# Interface edits in a minibinder against a DYW domain-containing protein

The target was a DYW domain-containing protein from Magnoliopsida.

Target sequence: MRDKNIHKIPGSSSIEVDNVVYEFIAGDRSHPKSKEIYEMLAEMIDRLYIVGYKPLIFSVLQDMNDKAKEHALAYHSEKLAFAFGLLSTAPGFPIRIVKNLRVCEDCHLTFKLLSVIYEREIIVRDRNRFHHFVGGSCTCRDFW

Starting binder sequence: NELDREVRRLARKYVSRVVRATVELRAGGLYSEEAQNALASAIIDYYSEQLAREILRRIRAALQ

A model of the two together, with the target as the first chain:
Amino acid sequence: MRDKNIHKIPGSSSIEVDNVVYEFIAGDRSHPKSKEIYEMLAEMIDRLYIVGYKPLIFSVLQDMNDKAKEHALAYHSEKLAFAFGLLSTAPGFPIRIVKNLRVCEDCHLTFKLLSVIYEREIIVRDRNRFHHFVGGSCTCRDFW
Amino acid sequence: NELDREVRRLARKYVSRVVRATVELRAGGLYSEEAQNALASAIIDYYSEQLAREILRRIRAALQ
């Protein structure tokens, strides 16, 4: 019965800052700056809601209630990595994230919005390709 | 028929979400017109793609 889980690799995201690689998984609170990272994430989510972001919860395959699905989407590893990137890099510098799996549809939307909100170029290398988010659009043209 | 009703329901759901998002964005007044247009375009593109995928998924299921 656990064989399904053997074939799935947990989503993780990493970011390099000053030649140090930091790795995150969903809901990770182990980082020394975890408090600041989650405070930044909460601000990110608030600002996303202000611009009209509403999680598309039916794209979440797990059997859980709507609030739990929204929470799970909010804490995806690439959002944590981005929050750390905001804390750790100067304004105007690109934020570069590597994810071991394909970027989910929710995170792809949020990065387009965040590139406008925080005025940052966001570069995500996922399993399939590079995504360059700038000014509310992505070089993948929403095909990835 | 049932597929027709489902497609109409999906379309209404997604259009309503886009309209609400863009109205709230404009009412907030936090961003320049250029930034608002970029945000709205990203939201529109996302929900349009999701609607198309969902409709196609329902059509494929109905043809089996």
């Amino acid at each position: 019965m656990r064989d399904k889980n053997i074939h799935k690799i947990p989503g993780s995201s990493s970011i390099e800052v000053d030649n140090v690689v930091y790795e995150f998984i969903a809901g990770d609170r182990s980082h020394p700056k975890s408090k600041e990272i989650y405070e930044m994430l909460a601000e990110m989510i608030d600002r996303l809601y202000i611009v009209g972001y509403k999680p598309l919860i039916f794209s979440v395959l797990q059997d859980m209630n709507d609030k739990a699905k929204e929470h799970a989407l909010a804490y995806h590893s690439e959002k944590l990595a981005f929050a750390f990137g905001l804390l750790s890099t100067a304004p105007g510098f690109p934020i570069r994230i590597v994810k071991n799996l394909r970027v989910c549809e929710d995170c792809h939307l949020t990065f387009k919005l965040l590139s406008v909100i925080y005025e940052r170029e966001i570069i995500v290398r996922d399993r399939n390709r590079f995504h360059h988010f700038v000014g509310g659009s992505c070089t993948c043209r929403d095909f990835w | 028929n049932e597929l027709d009703r489902e497609v109409r329901r999906l379309a209404r759901k997604y259009v309503s979400r886009v309209v609400r998002a863009t109205v709230e964005l404009r009412a907030g007044g936090l961003y320049s017109e250029e930034a608002q247009n970029a945000l709205a375009s990203a939201i529109i593109d996302y929900y349009s793609e999701q609607l198309a995928r969902e409709i196609l998924r329902r059509i494929r299921a109905a043809l089996q």

All structures and binding outcomes here were predicted by computation, and none was measured.

## The second helix and its surroundings

The first mutant changed alanine 42 to methionine and arginine 53 to glutamate in the binder's second helix. Ala42 had rested against target Lys112, while Arg53 had formed a salt bridge with target Glu105, close to target Arg102. With these edits, binding was predicted to be poorer than for the starting design, which remained the incumbent. No reliable pose emerged. Methionine may have crowded a close approach, or glutamate may have repelled Glu105.

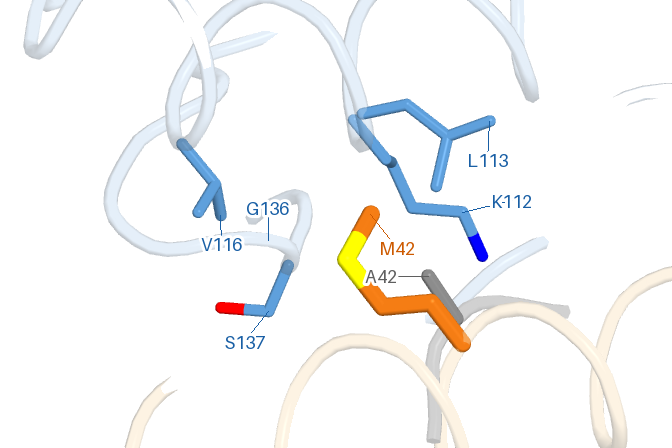
Alanine 42 to methionine, overlaid on the earlier pose, with the old side chain gray, the new one orange and target residues including Lys112 blue. Here and below, any dashes link polar atoms that lie close in one sampled model; the text follows the consensus of the predictions, so the two can differ.

The next mutant combined alanine 42 to glutamate, beside target Lys112, with tyrosine 46 to phenylalanine. Tyr46 had contacted target Leu56, Glu105 and Leu109. The pair destabilized the modelled complex and left its geometry uncertain. Any attraction between glutamate and Lys112 apparently failed to offset the extra bulk or the missing tyrosine hydroxyl.

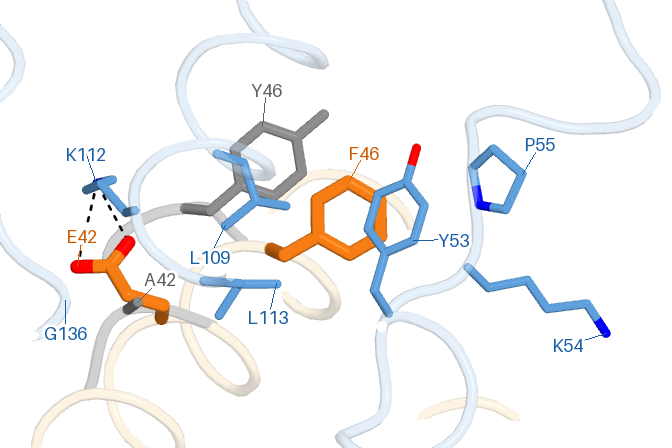
Tyrosine 46 to phenylalanine and alanine 42 to glutamate, with target Leu109 and Lys112.

Isoleucine 43 to glutamate came with glutamine 50 to glutamate. Ile43 had lain against target Gly52, and Gln50 had grazed target Glu105. This mutant was predicted to bind less tightly than the incumbent and could not be placed with confidence. Burying a carboxylate at position 43, or setting one beside Glu105, could each have been costly.

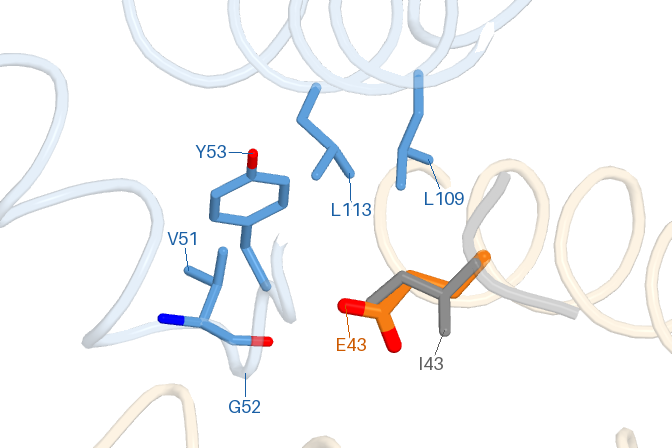
Isoleucine 43 to glutamate, with target Gly52, Leu109 and Leu113.

Leucine 25 to tyrosine, in the first helix, was paired with aspartate 45 to proline, in the second. Leu25 had touched target Val51, and Asp45 had sat near the like charge of target Asp142. The result was a looser predicted binder than the incumbent, without a dependable pose. Proline removed a repulsive charge but may have distorted the helix, and tyrosine may have fitted poorly against Val51.

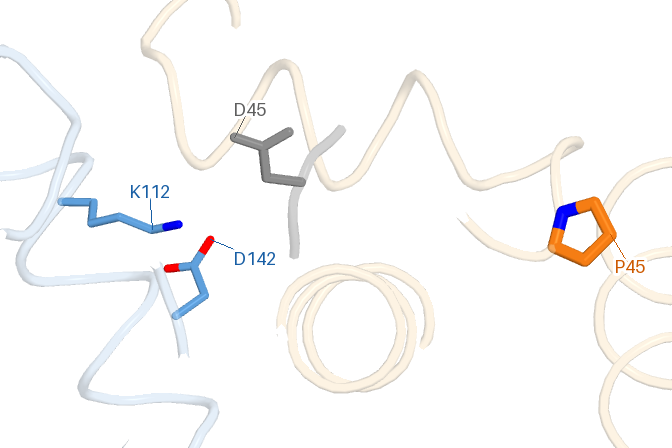
Aspartate 45 to proline, overlaid on the earlier pose, with target Lys112 and Asp142.

Another mutant changed alanine 35 to glycine and tyrosine 46 to histidine. Ala35 had only brushed target Val116, whereas Tyr46 had pressed against target Leu56, Glu105 and Leu109. Binding was expected to be poorer, and the new contacts could not be assigned. Glycine tends to loosen helices, and the smaller, more polar histidine ring probably suited the two leucines less well.

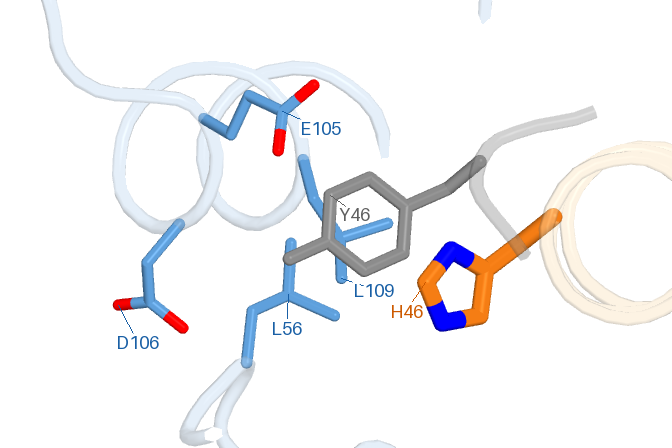
Tyrosine 46 to histidine, with target Leu56, Glu105, Asp106 and Leu109.

## The charged edge and the connecting loop

Glutamate 24 to lysine accompanied arginine 53 to alanine. Glu24, in the first helix, had no persistent target contact, while Arg53 had paired with target Glu105. The edits were predicted to destabilize the complex, and no trustworthy pose was obtained. Losing the salt bridge may have mattered in this background, but its effect could not be separated from the charge reversal at position 24.

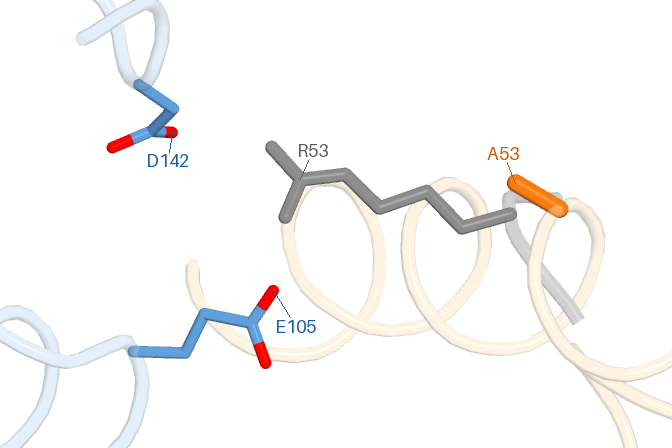
Arginine 53 to alanine, overlaid on the earlier pose, with target Glu105 and Asp142.

The following mutant changed tyrosine 31 to alanine and aspartate 45 to methionine. Tyr31 had reached from the binder's loop to target Val51 and Ile117, and Asp45 had lain near target Asp142. It was computed to bind less tightly than the incumbent, with its placement unresolved. Stripping the ring from two hydrophobic partners plausibly outweighed any relief of charge repulsion.

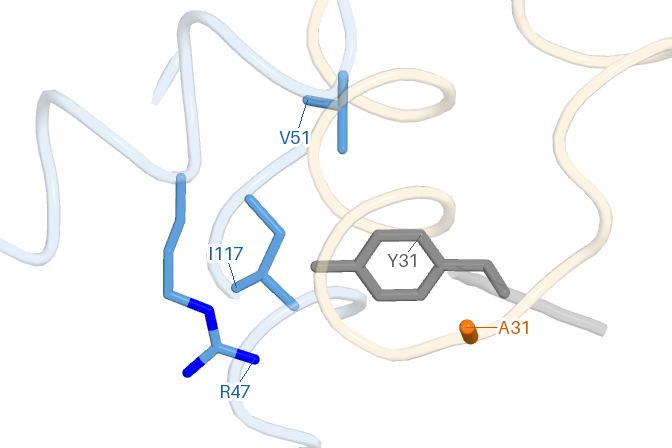
Tyrosine 31 to alanine, overlaid on the earlier pose, with target Arg47, Val51 and Ile117.

## The hydrophobic patch and the Lys54 loop of the target

Leucine 39 to valine was combined with arginine 53 to serine. Leu39 had occupied a patch formed by target Val51, Leu113 and Val116, and Arg53 had bridged to target Glu105. The resulting binder was predicted to be looser than the incumbent and had no well-defined pose. Valine branches close to the backbone and favors helices less than leucine does, which may have compounded the loss of the charge pair.

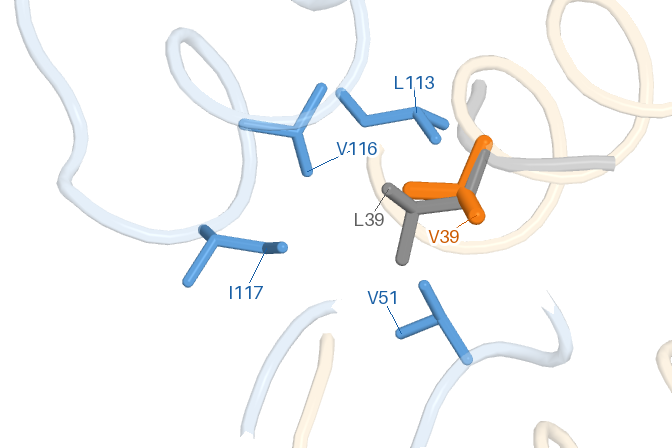
Leucine 39 to valine, with target Val51, Leu113, Val116 and Ile117.

Tyrosine 47 to phenylalanine came with glutamate 54 to valine. Binder Tyr47 had hydrogen-bonded to the backbone of target Lys54, and binder Glu54 had lightly touched target Phe58. With both edits, predicted binding was poorer, and the pose was uncertain. Phenylalanine lacks the hydroxyl needed for that hydrogen bond, a plausible cause, although the valine may also have contributed.

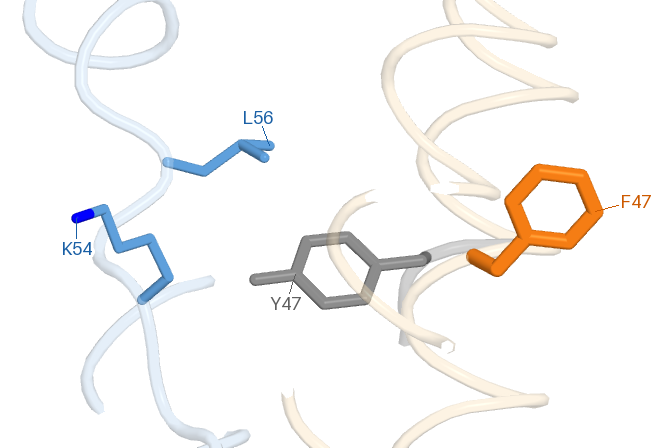
Tyrosine 47 to phenylalanine, overlaid on the earlier pose, with target Lys54 and Leu56.

Arginine 17 to aspartate was tested alongside tyrosine 46 to histidine. Arg17, in the first helix, had leaned on target Lys54, and Tyr46 on target Leu56, Glu105 and Leu109. The combination destabilized the computed complex, leaving no contacts that could be trusted. Aspartate might attract Lys54, but it is short and a poor helix former, and histidine may again have covered the leucines inadequately.

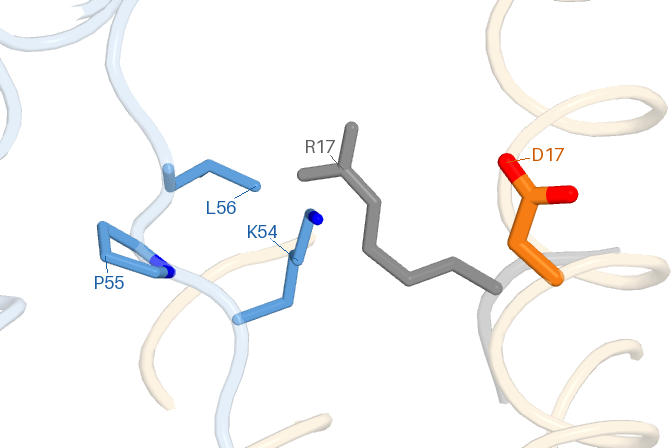
Arginine 17 to aspartate, overlaid on the earlier pose, with target Lys54, Pro55 and Leu56.

One mutant changed both tyrosine 46 to alanine and tyrosine 47 to lysine. Between them, these rings had contacted target Leu56, Glu105, Leu109 and the Lys54 backbone. It was predicted to bind less tightly than the incumbent and found no convincing position. The edits probably removed a broad packing surface and a directional hydrogen bond together.

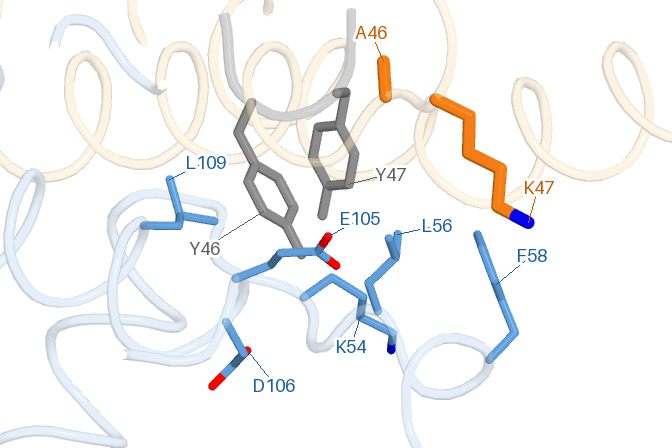
Tyrosine 46 to alanine and tyrosine 47 to lysine, overlaid on the earlier pose, with target Lys54, Leu56 and Leu109.

Aspartate 45 to serine, near target Asp142, was paired with tyrosine 46 to phenylalanine, against target Leu56, Glu105 and Leu109. This gave a looser predicted binder than the incumbent, with uncertain geometry. Both mutants carrying Phe46 had now fallen short, suggesting that the hydroxyl suited this partly acidic surface, though neither isolated that edit.

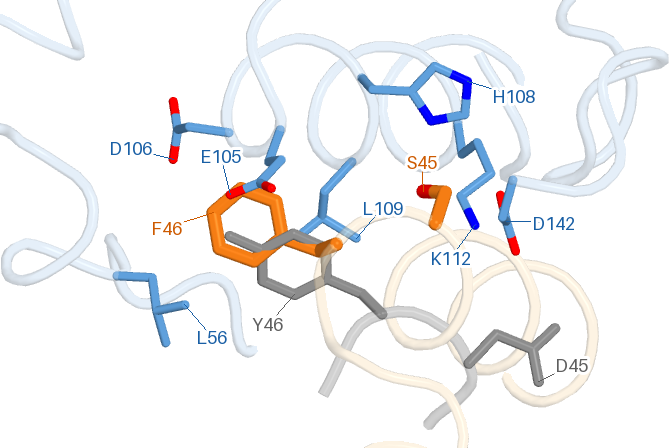
Tyrosine 46 to phenylalanine and aspartate 45 to serine, overlaid on the earlier pose, with target Glu105, Leu109 and Asp142.

Tyrosine 47 to aspartate accompanied glutamine 50 to asparagine. Tyr47 had bonded to the backbone of target Lys54, and Gln50 had just reached target Glu105. With these replacements, binding was expected to be poorer. No reliable pose was available, but both shorter side chains may have failed to span the gap to the target.

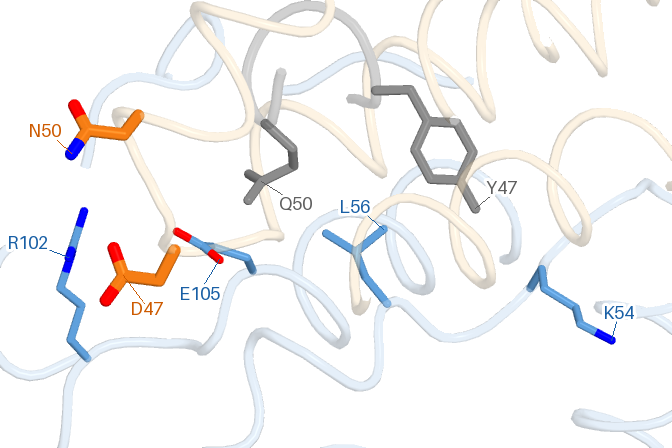
Tyrosine 47 to aspartate and glutamine 50 to asparagine, overlaid on the earlier pose, with target Lys54 and Glu105.

Leucine 39 to phenylalanine came with isoleucine 43 to leucine. Leu39 had contacted target Val51, Leu113 and Val116, and Ile43, one turn along, target Gly52. The pair greatly stabilized the predicted complex, and this mutant became the incumbent.

Phe39 kept the former partners and added target Ile117. Leu43 retained Gly52 and also reached target Tyr53, Leu109 and Leu113. In the first helix, binder Arg17 took over from Ala21 in packing against Gly52. The likely benefit was a better fit across the hydrophobic surface between the target's helices, although neither edit could be credited alone.

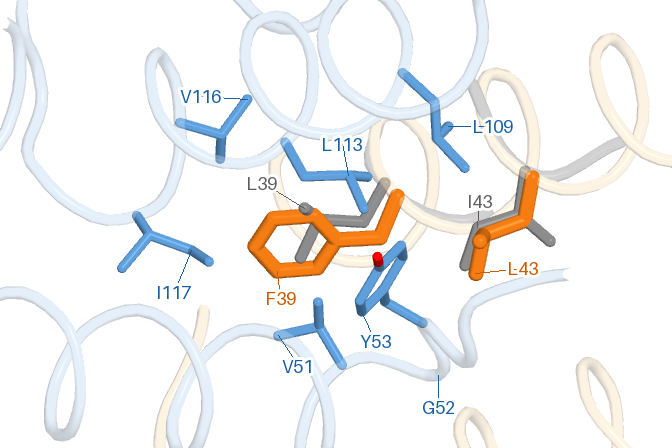
Leucine 39 to phenylalanine and isoleucine 43 to leucine, with target Val51, Tyr53, Leu109, Leu113 and Ile117.

With Phe39 and Leu43 carried forward, the next mutant changed leucine 25 to valine and alanine 42 to methionine. The old residues had touched target Val51 and Lys112, respectively. It was predicted to bind far less tightly than the incumbent and could not be positioned reliably. Every mutant enlarging Ala42 had fared worse, consistent with limited room there, but valine could also have weakened the first helix.

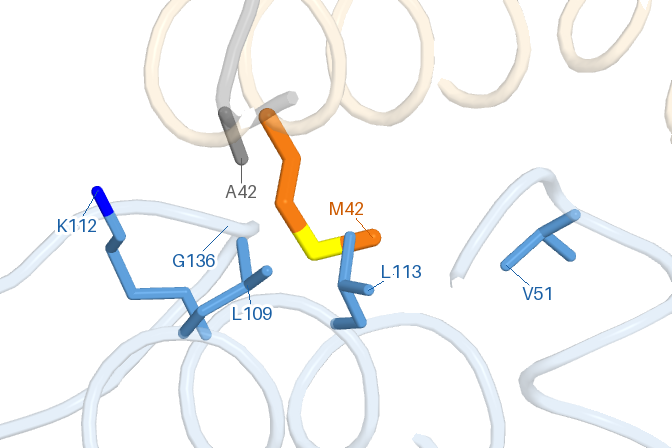
Alanine 42 to methionine, overlaid on the earlier pose, with target Leu109, Lys112 and Leu113.

Alanine 21 to glutamine was combined with glutamine 50 to arginine. In the incumbent, Ala21 had skimmed target Ile50, Val51 and Gly52, while binder Gln50 had contacted target Leu56 and hydrogen-bonded to target Glu105. The result was a much looser predicted binder with no settled pose. Glutamine may have been too large at position 21, and arginine, despite its complementary charge, may not have reproduced the bond to Glu105.

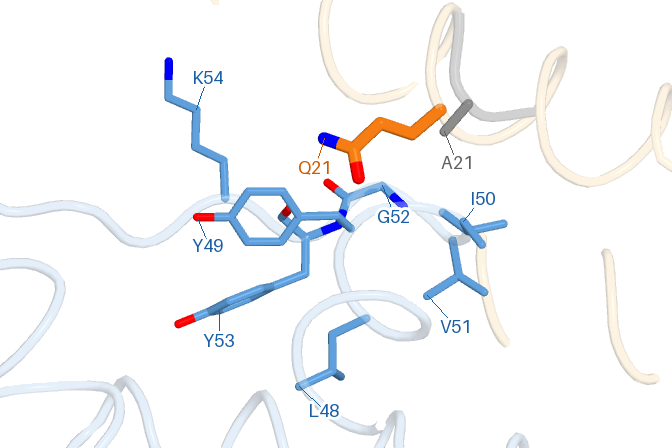
Alanine 21 to glutamine, overlaid on the earlier pose, with target Ile50, Val51 and Gly52.

Phenylalanine 39 to alanine was paired with arginine 53 to proline. Phe39 had covered target Val51, Leu113, Val116 and Ile117, and Arg53 had held the salt bridge to target Glu105. With these edits, predicted binding was comparable, and the incumbent was retained.

Ala39 made only glancing contact with Val51 and Leu113, Pro53 had no steady partner, and binder Gln50 lost its hydrogen bond to Glu105. Meanwhile, binder Lys13 and Tyr14 gained contact with target Lys54, binder Ala21 settled against Val51, and binder Asp45 no longer sat near target Asp142. These adjustments may have compensated. Neither the ring nor the salt bridge appeared indispensable in this background.

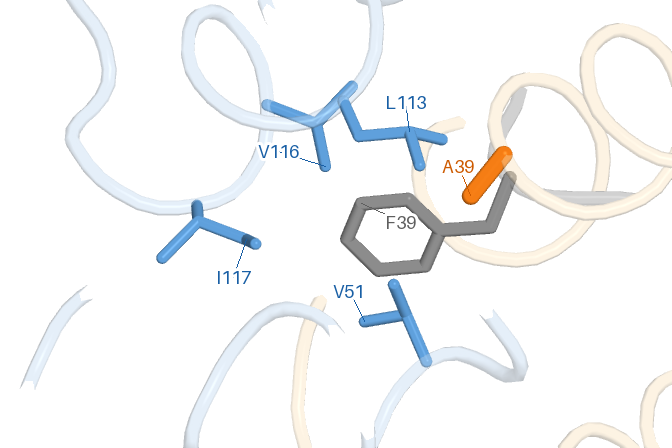
Phenylalanine 39 to alanine, with target Val51, Leu113, Val116 and Ile117.

Phenylalanine 39 to isoleucine, on the same hydrophobic patch, came with serine 48 to glycine, which replaced a residue with no lasting target contact. The edits strongly destabilized the modelled complex and left the pose undetermined. Lost bulk alone was an unlikely explanation, since alanine had been tolerated. Isoleucine, branched near the backbone like valine, may have fitted badly, or glycine may have weakened the second helix.

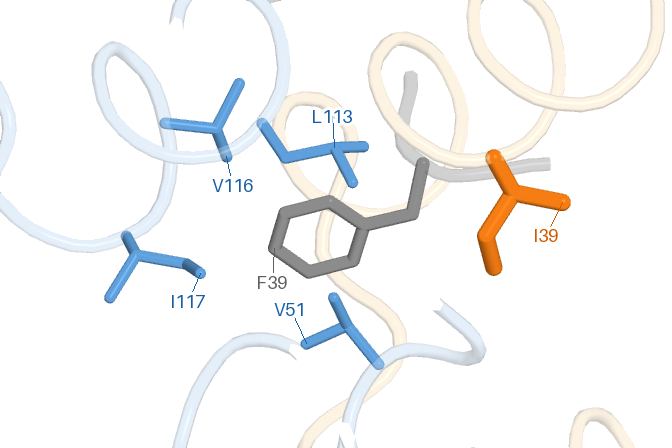
Phenylalanine 39 to isoleucine, overlaid on the earlier pose, with target Val51, Leu113, Val116 and Ile117.

## The first helix

Lysine 13 to glutamate was combined with tyrosine 14 to phenylalanine. In the incumbent, Lys13 had no consistent target partner, and Tyr14 had rested on target Leu56. This mutant was predicted to bind far more tightly than the incumbent and replaced it.

The binder shifted on the target. Its Phe14 and Val18 met target Ile57, its Val15 met target Phe58, and its Arg26 hydrogen-bonded to the backbone of target Tyr49. Binder Arg17 lost target Gly52 and Lys54, and binder Leu25 left target Val51. Removing the hydroxyl may have let a more hydrophobic helix face settle onto Ile57 and Phe58. Glu13 made no steady contact, so the contacts did not explain any part it played.

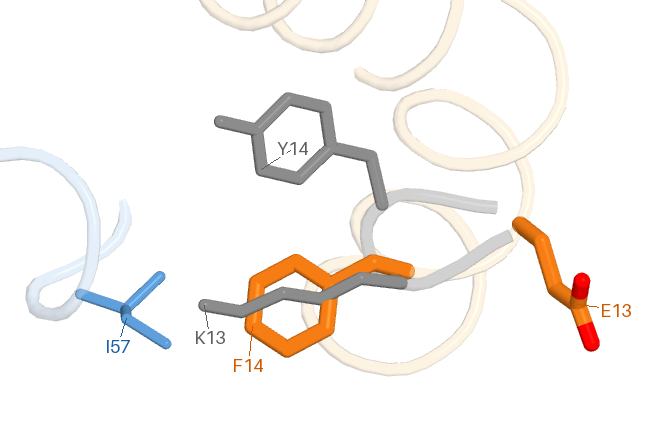
Tyrosine 14 to phenylalanine and lysine 13 to glutamate, with target Ile57 and the old binder overlaid on the new pose.

## The whole interface

The best design overall carried Glu13, Phe14, Phe39 and Leu43, and its predicted binding was far better than that of the starting design.

Final binder sequence: NELDREVRRLAREFVSRVVRATVELRAGGLYSEEAQNAFASALIDYYSEQLAREILRRIRAALQ

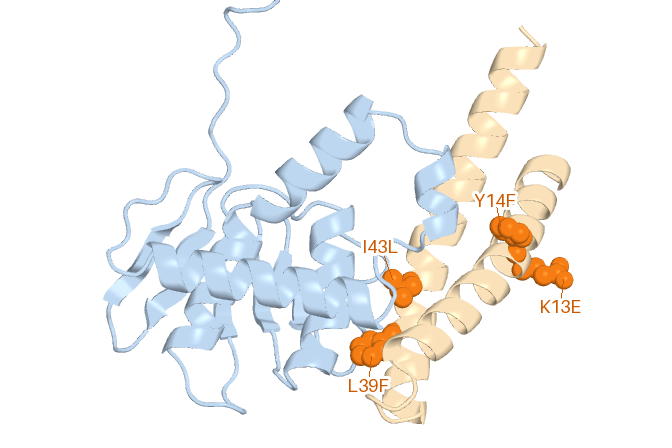
The final complex, with the target pale blue, the binder pale orange and side chains that differ from the start as orange spheres.

The predictions favored hydrophobic coverage of two target regions. Binder Phe39 and Leu43 covered the surface formed by target Val51, Gly52, Leu109, Leu113, Val116 and Ile117, with binder Tyr31 alongside on Val51. Binder Phe14, Val15 and Val18 covered target Ile57 and Phe58. Between these regions, the predictions favored two binder tyrosines: Tyr46 against target Glu105, Asp106 and Leu109, and Tyr47 bonded to the backbone of target Lys54. Binder Arg26 added another backbone hydrogen bond, and binder Gln50 and Arg53 engaged Glu105, although one mutant gave up both bonds to Glu105 and the Phe39 ring at little predicted cost.

The predictions disfavored mutants with larger residues at binder positions 21 and 42, valine or isoleucine at 39, a carboxylate at 43, replacements for Tyr31, Tyr46 or Tyr47, or glycine in the second helix. Because every edit was made as part of a pair, each of these preferences remained an inference.